Designing an antibody Fv against a Fusibacter nucleotidyltransferase domain protein

The surface this antibody covers runs along a helix rich in lysine and arginine, across the neighboring strands, and onto further helices and loops with a mix of hydrophobic and acidic side chains. The target is a nucleotidyltransferase domain-containing protein from an unclassified Fusibacter, possibly just one domain of it. All structures and binding effects here are computed predictions, with no experimental measurements behind them.

Target sequence: MIQNLLQTITPDTILLFGSLVNGQVNDDSDIDLLVVWDENSHLSHSKRRQLLRKSIGLVNFPIDIITCTQDELTKAYSDENSFTHAIIDESEVLYGRLNLTN

Starting Fv: VH: EVKLEESGGGLVQPGGSMKLSCATSGFSSDKDIIDWVRQSPEKGLEWVAEILGRLLNYATYYAESVKGRFTISRDDSKRRVYLQMNTLRAEDTGIYYCTGDLLDGDDIQYWGQGTLVTVSA VL: DVVMTQTPLSLPVSLGNQASISCRSSQSLVDSDGDLMLHWYLQKPGQSPKLLIYKATNRYSGVPDRFSGSGSGTDFTLKISRVEAEDLGVYFCSQDFYSPQTFGSGTKLEIK

The predicted pose of the binder on its target:
């Protein structure tokens, strides 16, 4: 899955997240990816999502792909009480580096 | 069923304020994107504002013509998106639509039926 | 922002005749896979815009085959082969390739 995406595009960071609170992900959990991708920031969010879906191809179970720029990620994370902050703190970096500072 | 329904439009004097509401059905509050688009005789269809989902902490974007005067927000517990319009001008007159894109959908943009805002002395 | 230039602004037509509407974008709307991110909408009086053609050439569900779209890069055309009374209204082109989404000024299709 990740290798198919990386053959087509070069994102800055790929984060994996799923279960938020108890820290345990079982095999029935949805897979959620956050793809930090500055290169195409001039494209609409909808178009960037479409390109990412094409890059991953067909998968056998539900996967949600969310994309943002580095600036969007940094701003969302800066609110320490946000849902976003909690999810990112519990996420796993699958590719690249996680940059959480301005 | 995916559905968008706008409300809250009406007549307002220049310099006044108004808050529009968009009821969203079938959209995910975590991930789906909601926009406001307006239509006027003079400028036609014009994008106004965009709000991202909870996962990106409801990040917002605005057209230059409304930046600093309008605020888009969402309340996920009520499944509503709002457009707070302040310091209204005659050129803000138009029909306001909310539109939405589903993260896992068919790449089709969904539109509400619109609500009329008239800014007149 | 991507400027969408639509011509003509008014198109009087006799029923049964062909109508042709042009849309030009200030930037190429072709993505890396060859998709044309240009869409056509029809707005009838008192209604919101309704999707007619997506990705330049694809008819949306329920749209009659007398509607066809074509184009390349920056130049796009909507054709109606035999205009019927239900086709009257304002046609808009729209692009959603670049942020923000932008729209043509509209073409009013009306009876000659």
């Amino acid at each position: 899955m990740i290798q198919n995406l990386l053959q087509t595009i070069t994102p800055d960071t790929i984060l994996l997240f799923g279960s938020l609170v108890n820290g345990q992900v079982n095999d029935d959990s949805d897979i959620d990816l956050l793809v930090v991708w500055d290169e195409n920031s001039h494209l609409s969010h909808s178009k960037r999502r479409q390109l990412l879906r094409k890059s991953i191809g067909l998968v056998n179970f539900p996967i949600d792909i969310i994309t943002c720029t580095q600036d969007e990620l940094t701003k969302a994370y800066s609110d320490e009480n946000s849902f976003t902050h909690a999810i990112i703190d519990e996420s796993e970096v699958l590719y690249g580096r996680l940059n959480l500072t301005n | 069923e995916v559905k968008l329904e706008e409300s809250g439009g009406g007549l307002v004097q220049p310099g006044g304020s108004m808050k529009l509401s968009c009821a969203t059905s079938g959209f995910s509050s975590d991930k789906d994107i909601i926009d406001w688009v307006r239509q006027s005789p003079e400028k036609g269809l014009e994008w106004v504002a965009e709000i991202l989902g909870r996962l990106l902490n409801y990040a917002t974007y605005y057209a230059e013509s409304v930046k600093g005067r309008f605020t888009i927000s969402r309340d996920d517990s009520k499944r509503r998106v709002y457009l707070q319009m302040n310091t209204l001008r005659a050129e803000d007159t138009g029909i306001y639509y909310c539109t939405g894109d589903l993260l896992d959908g068919d790449d089709i943009q969904y539109w509400g039926q619109g609500t009329l805002v008239t800014v007149s002395a | 922002d991507v400027v969408m230039t639509q011509t003509p602004l008014s198109l009087p037509v006799s029923l049964g005749n062909q109508a042709s509407i042009s849309c030009r974008s200030s930037q190429s709307l072709v993505d890396s896979d060859g998709d044309l991110m240009l869409h056509w909408y029809l707005q009838k009086p008192g209604q919101s815009p309704k999707l007619l053609i997506y990705k330049a050439t694809n008819r949306y569900s329920g749209v009659p085959d007398r509607f066809s779209g074509s184009g390349s890069g920056t130049d796009f055309t909507l054709k109606i082969s035999r205009v019927e009374a239900e086709d009257l209204g304002v046609y808009f082109c729209s692009q959603d390739f670049y942020s923000p989404q932008t729209f043509g000024s509209g073409t009013k299709l009306e009876i000659k």

Numbering is sequential along each chain, with no antibody scheme applied. Each candidate is built on the best design so far, the incumbent, and compared with it.

The first candidate combines heavy-chain K31N with light-chain D96N. K31 packs on target D64 and I66 and forms a salt bridge with D64, while D96 has a backbone hydrogen bond with target S44. The pair is predicted to be harmless but no real help, so the incumbent stays. N31 keeps the I66 contact and gains a backbone hydrogen bond with target R49, which may offset the lost salt bridge. N96 preserves the S44 bond.

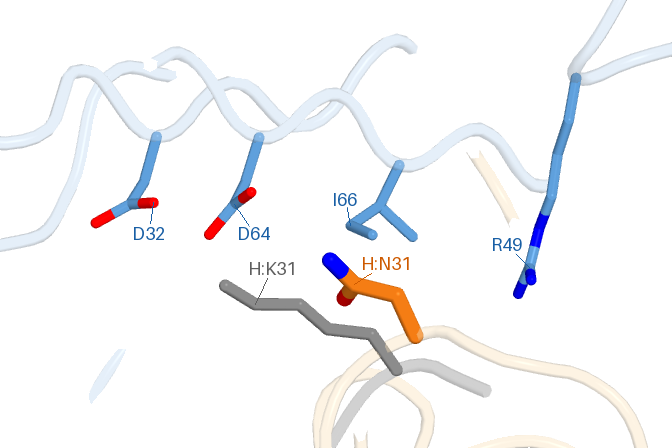
Heavy-chain K31N near target R49, D64 and I66, with the old side chain gray, the new one orange and target residues blue. Dashes in these pictures mark polar contacts in a single prediction; the discussion ignores those that don't recur across predictions.

Next is heavy-chain L55D, in CDR-H2. The leucine lies against target F17, I66 and F83 and has a backbone hydrogen bond with T84. This change is predicted to impair binding severely and is dropped. The complex can no longer be modelled with confidence, probably because burying a carboxylate among hydrophobic side chains strips away its water without supplying a partner.

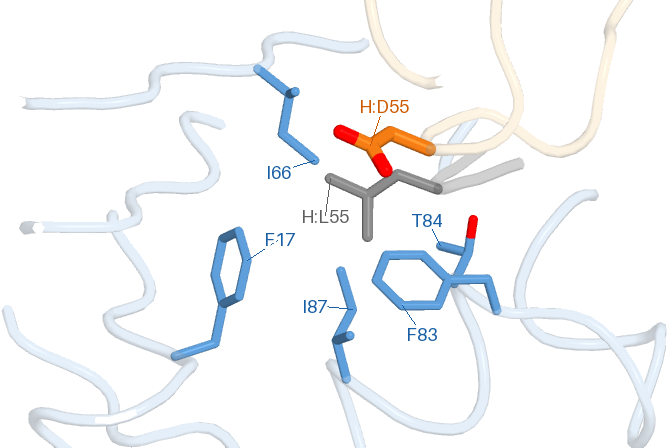
Heavy-chain L55D with target F17, I66, F83 and T84.

Heavy-chain R54Y and L56F change the residues on either side. R54 rests on target F83 and has a backbone hydrogen bond with T84, and L56 touches target I66 and C68. Together they are expected to reduce affinity sharply, and neither is kept. No reliable binding arrangement emerges. The rings may crowd the loop, though the blame cannot be divided.

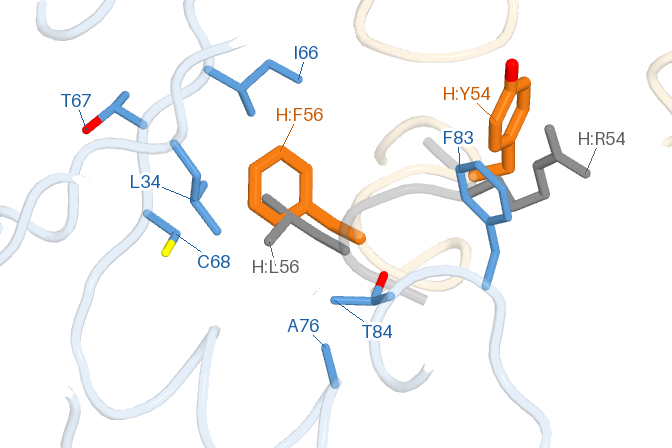
Heavy-chain R54Y and L56F with target I66, C68, F83 and T84.

In CDR-H3, heavy-chain L103V shortens a side chain that packs on target R49. The change is predicted to improve binding, and this candidate becomes the incumbent. Valine retains R49, adds target I66 and makes a backbone hydrogen bond with target R53, although heavy-chain Y61 loses contact with target H45. A compact side chain plausibly lets the loop settle closer.

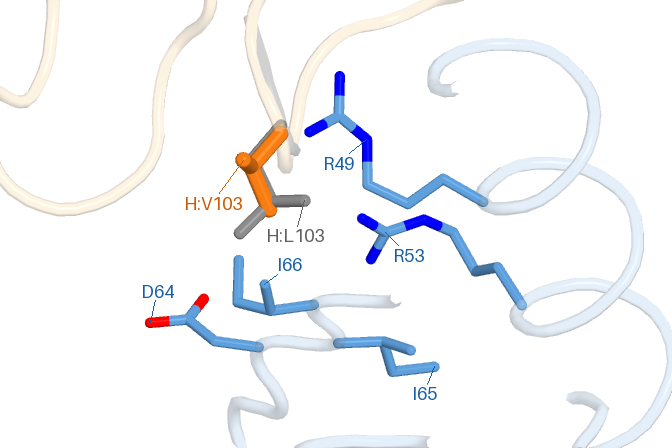
Heavy-chain L103V with target R49, R53 and I66.

Heavy-chain N57S replaces an asparagine that touches target A76 and S82, hydrogen bonds to D79 and has a backbone bond with T84. It is predicted to be harmful and is set aside. Serine hydrogen bonds to T84 and the A76 backbone but loses D79 and S82, suggesting it is too short to span the site.

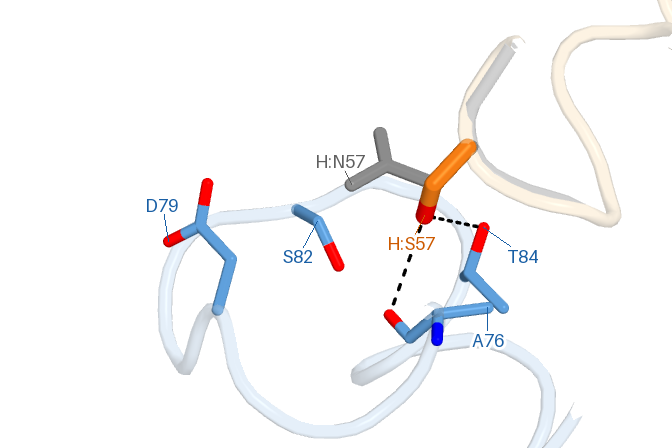
Heavy-chain N57S with target A76, D79, S82 and T84.

Another candidate pairs heavy-chain D107S with light-chain S32V. D107 packs on and hydrogen bonds to target Q50, whereas S32 only grazes target L51. Affinity is expected to fall, so the incumbent stands. S107 keeps the hydrogen bond without the packing, V32 gains nothing, and heavy-chain V103 loses target R53 and I66. Removing negative charge beside a basic helix may contribute.

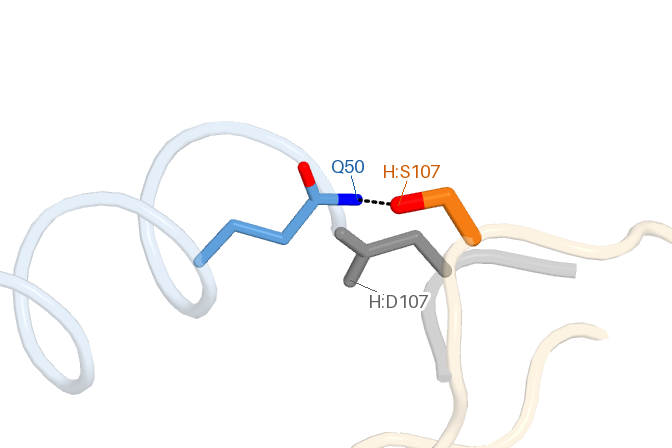
Heavy-chain D107S with target Q50.

Heavy-chain V103W comes with light-chain M37H. The valine contacts target R49, R53 and I66, and the methionine lies against target K47. The combination is predicted to impair binding and is discarded. Tryptophan reaches target I65 but gives up the R53 bond. H37 still touches K47, whose salt bridge shifts from light-chain D31 to D96. Either change could be disturbing the fit along the helix.

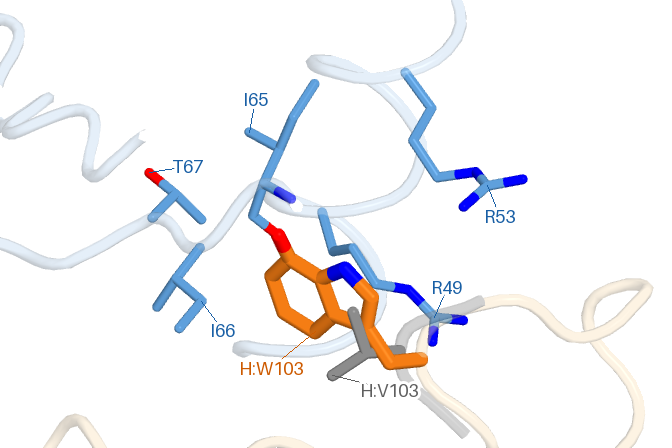
Heavy-chain V103W with target R49, R53, I65 and I66.

Heavy-chain L52Y and L55Q alter the leucine on target H45 and the one on target F17, I66 and F83. This candidate is predicted to be very harmful and goes no further. Its placement on the target is too uncertain to read contacts from. A polar amide at 55 is a reasonable suspect given the aspartate result, but the tyrosine is not tested separately.

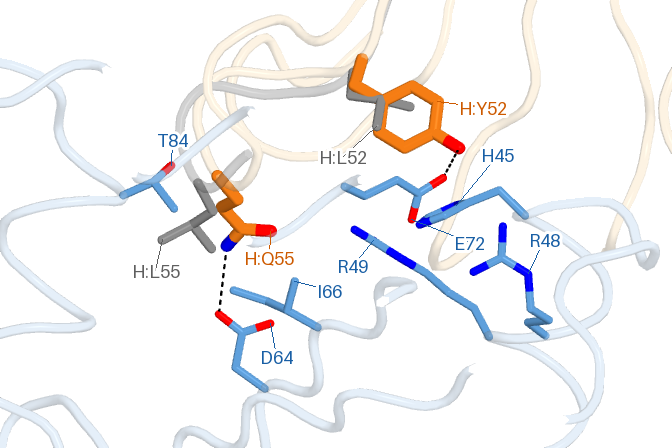
Heavy-chain L52Y and L55Q with target H45, I66, E72 and T84.

In CDR-L1, light-chain D31L removes an aspartate that packs on target K47 and forms a salt bridge with it. A large reduction in affinity is expected, and the aspartate stays. Leucine finds target L43 and L51, but the salt bridge is gone, light-chain F97 leaves K47, and heavy-chain packing on target E72 and S82 lapses. The new hydrophobic contacts apparently cannot replace the charge pairing.

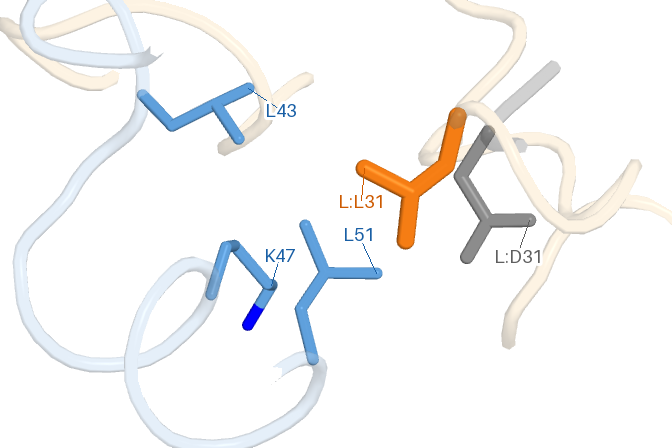
Light-chain D31L with target L43, K47 and L51.

Heavy-chain N57V revisits the asparagine that contacts target A76, D79, S82 and T84. It is predicted to impair binding, leaving the incumbent in place. Valine retains only the A76 packing, and its side chain cannot hydrogen bond. Like serine it loses D79, which suggests that both the reach and the polarity of the amide matter.

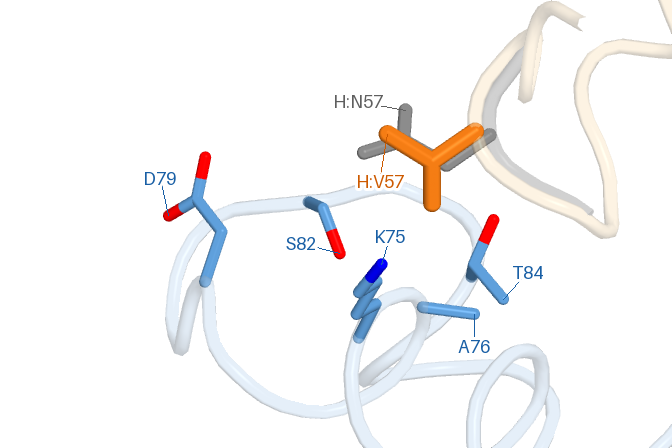
Heavy-chain N57V with target A76, D79, S82 and T84.

Heavy-chain L102I is tried alongside light-chain F97Y. L102 just brushes target R49, while F97 packs on target L43 and K47 and bonds to S44 backbone to backbone. The pair is expected to reduce affinity and is not adopted. Tyrosine keeps the same contacts and isoleucine makes no lasting ones, so the contacts offer little explanation.

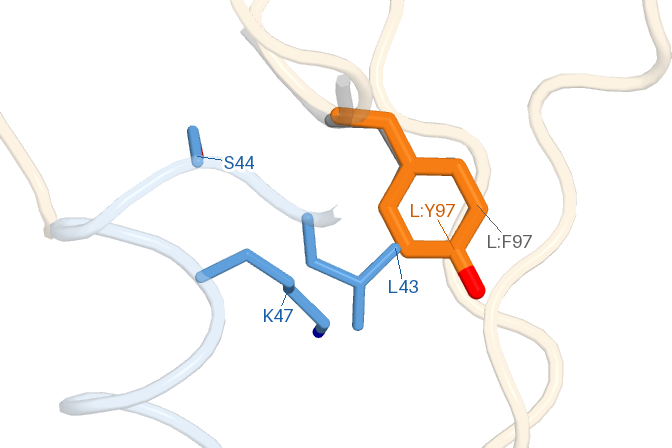
Light-chain F97Y with target L43, S44 and K47.

Heavy-chain L55A trims the leucine on target F17, I66 and F83, and light-chain D96H accompanies it at the backbone bond with target S44. The candidate is predicted to be harmful, and both changes are dropped. The backbone bonds with target T84 and S44 survive, but alanine loses the leucine's packing, and heavy-chain V103 loses target R53 and I66. An underfilled hydrophobic patch is the likely cost, though the histidine may share responsibility.

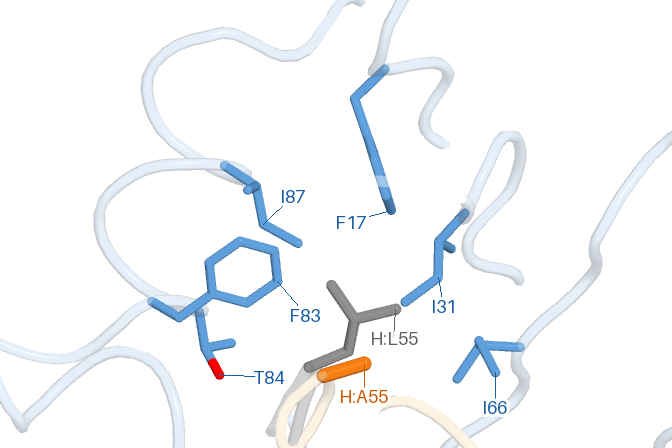
Heavy-chain L55A with target F17, I66, F83 and T84.

Heavy-chain L52P puts proline in place of the leucine on target H45. Binding is predicted to be impaired, so the leucine remains. Proline makes no persistent target contact, and heavy-chain N57 loses target D79 and S82. Its constrained backbone may reshape CDR-H2 as well as leaving H45 less covered.

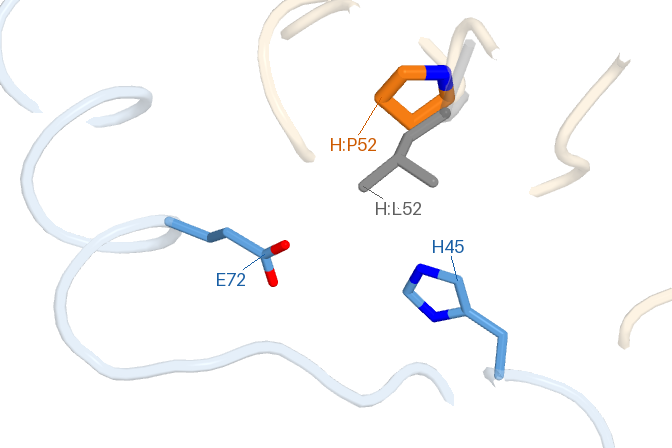
Heavy-chain L52P with target H45 and E72.

Heavy-chain D101E and light-chain D35E each lengthen an acid by one methylene. D101 scarcely reaches target S46 and R49, and D35 has only marginal contact with target K47. The pair is expected to enhance affinity and takes over as the incumbent. E101 hydrogen bonds to S46 and forms a salt bridge with R49, while E35 packs on target Q50. Heavy-chain V103 trades target I66 for D64. Extra reach with the same charge probably explains the gain, though neither change is isolated.

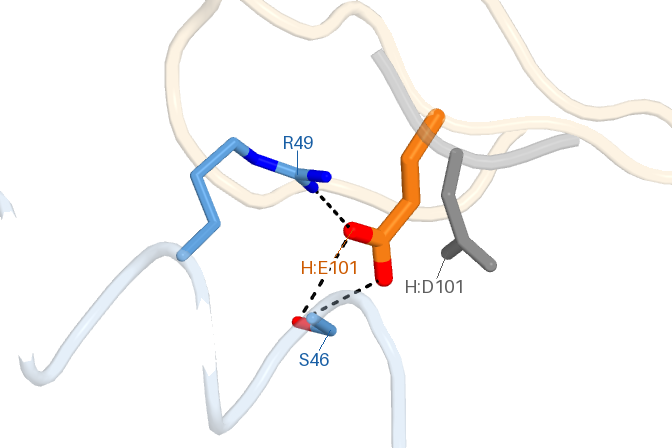
Heavy-chain D101E with target S46 and R49.

Heavy-chain L55H is combined with heavy-chain V103W. At this point L55 packs on target F17, I66 and I87, and V103 on target R49 and D64, with backbone bonds to T84 and R53 respectively. The changes are predicted to impair binding greatly and are not kept. Histidine retains the leucine's contacts and adds target F83, while tryptophan swaps D64 for I65. Heavy-chain K31 loses a salt bridge with target D32. The contacts alone hardly explain so large a drop, but a polar ring in the hydrophobic patch and bulk at 103 could both be costly.

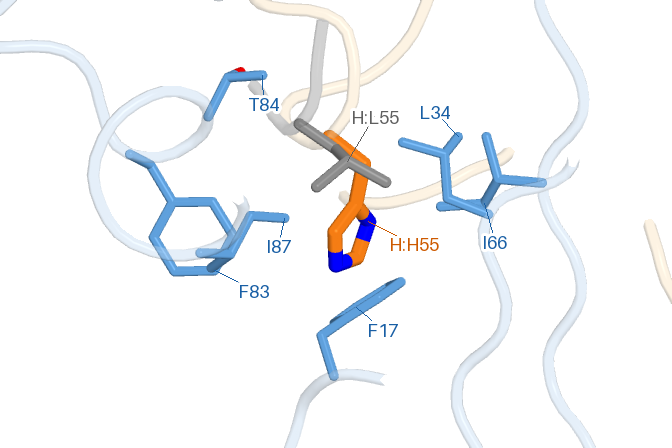
Heavy-chain L55H with target F17, I66, F83 and I87.

Heavy-chain L52F and L102P change the leucine on target H45 and the one that skims target R49. This candidate is predicted to be helpful and becomes the incumbent. Phenylalanine covers both H45 and target E72, heavy-chain E50 gains a hydrogen bond to H45, and heavy-chain L56 picks up target L73. Proline has no stable target contact but might stiffen CDR-H3, so the credit belongs to the pair.

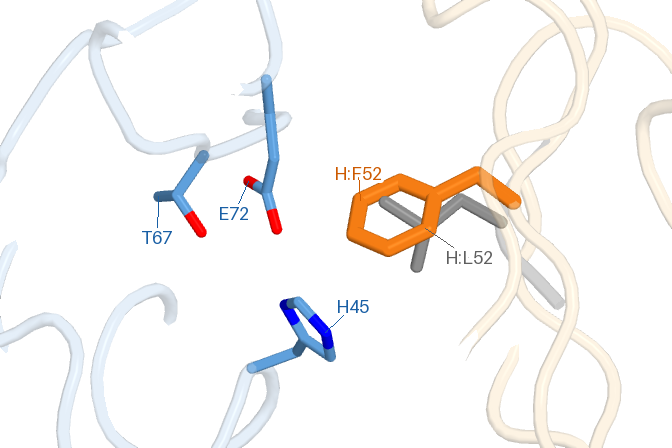
Heavy-chain L52F with target H45 and E72.

That candidate is the best overall, carrying heavy-chain L52F, D101E, L102P and L103V with light-chain D35E. It is predicted to improve binding greatly over the starting Fv, and its interface is modelled with confidence.

Final Fv: VH: EVKLEESGGGLVQPGGSMKLSCATSGFSSDKDIIDWVRQSPEKGLEWVAEIFGRLLNYATYYAESVKGRFTISRDDSKRRVYLQMNTLRAEDTGIYYCTGEPVDGDDIQYWGQGTLVTVSA VL: DVVMTQTPLSLPVSLGNQASISCRSSQSLVDSDGELMLHWYLQKPGQSPKLLIYKATNRYSGVPDRFSGSGSGTDFTLKISRVEAEDLGVYFCSQDFYSPQTFGSGTKLEIK

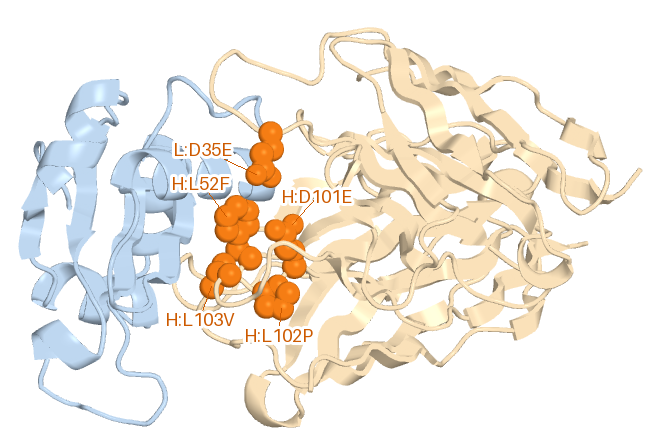
The final complex, with the target pale blue, the binder pale orange and side chains that differ from the start as orange spheres.

For this target, the predictions favor acidic side chains that can reach the basic helix: light-chain D31 at target K47, heavy-chain E101 at target S46 and R49, and light-chain E35 at target Q50. They favor leucine at heavy-chain 55 against target F17 and I66, asparagine at heavy-chain 57 beside target D79, and a compact valine at heavy-chain 103. Phenylalanine at heavy-chain 52 appears to suit target H45 and E72, at least alongside heavy-chain P102. Backbone hydrogen bonds from CDR-H2 to target T84, and from CDR-L3 to target H42 and S44, support the arrangement.

The predictions argue against a charge at heavy-chain 55, serine or valine at heavy-chain 57, proline at heavy-chain 52 and leucine at light-chain 31. On less direct evidence from paired changes, they also disfavor polar or small residues at heavy-chain 55, tryptophan at heavy-chain 103, and aromatic rings at heavy-chain 54 and 56 together.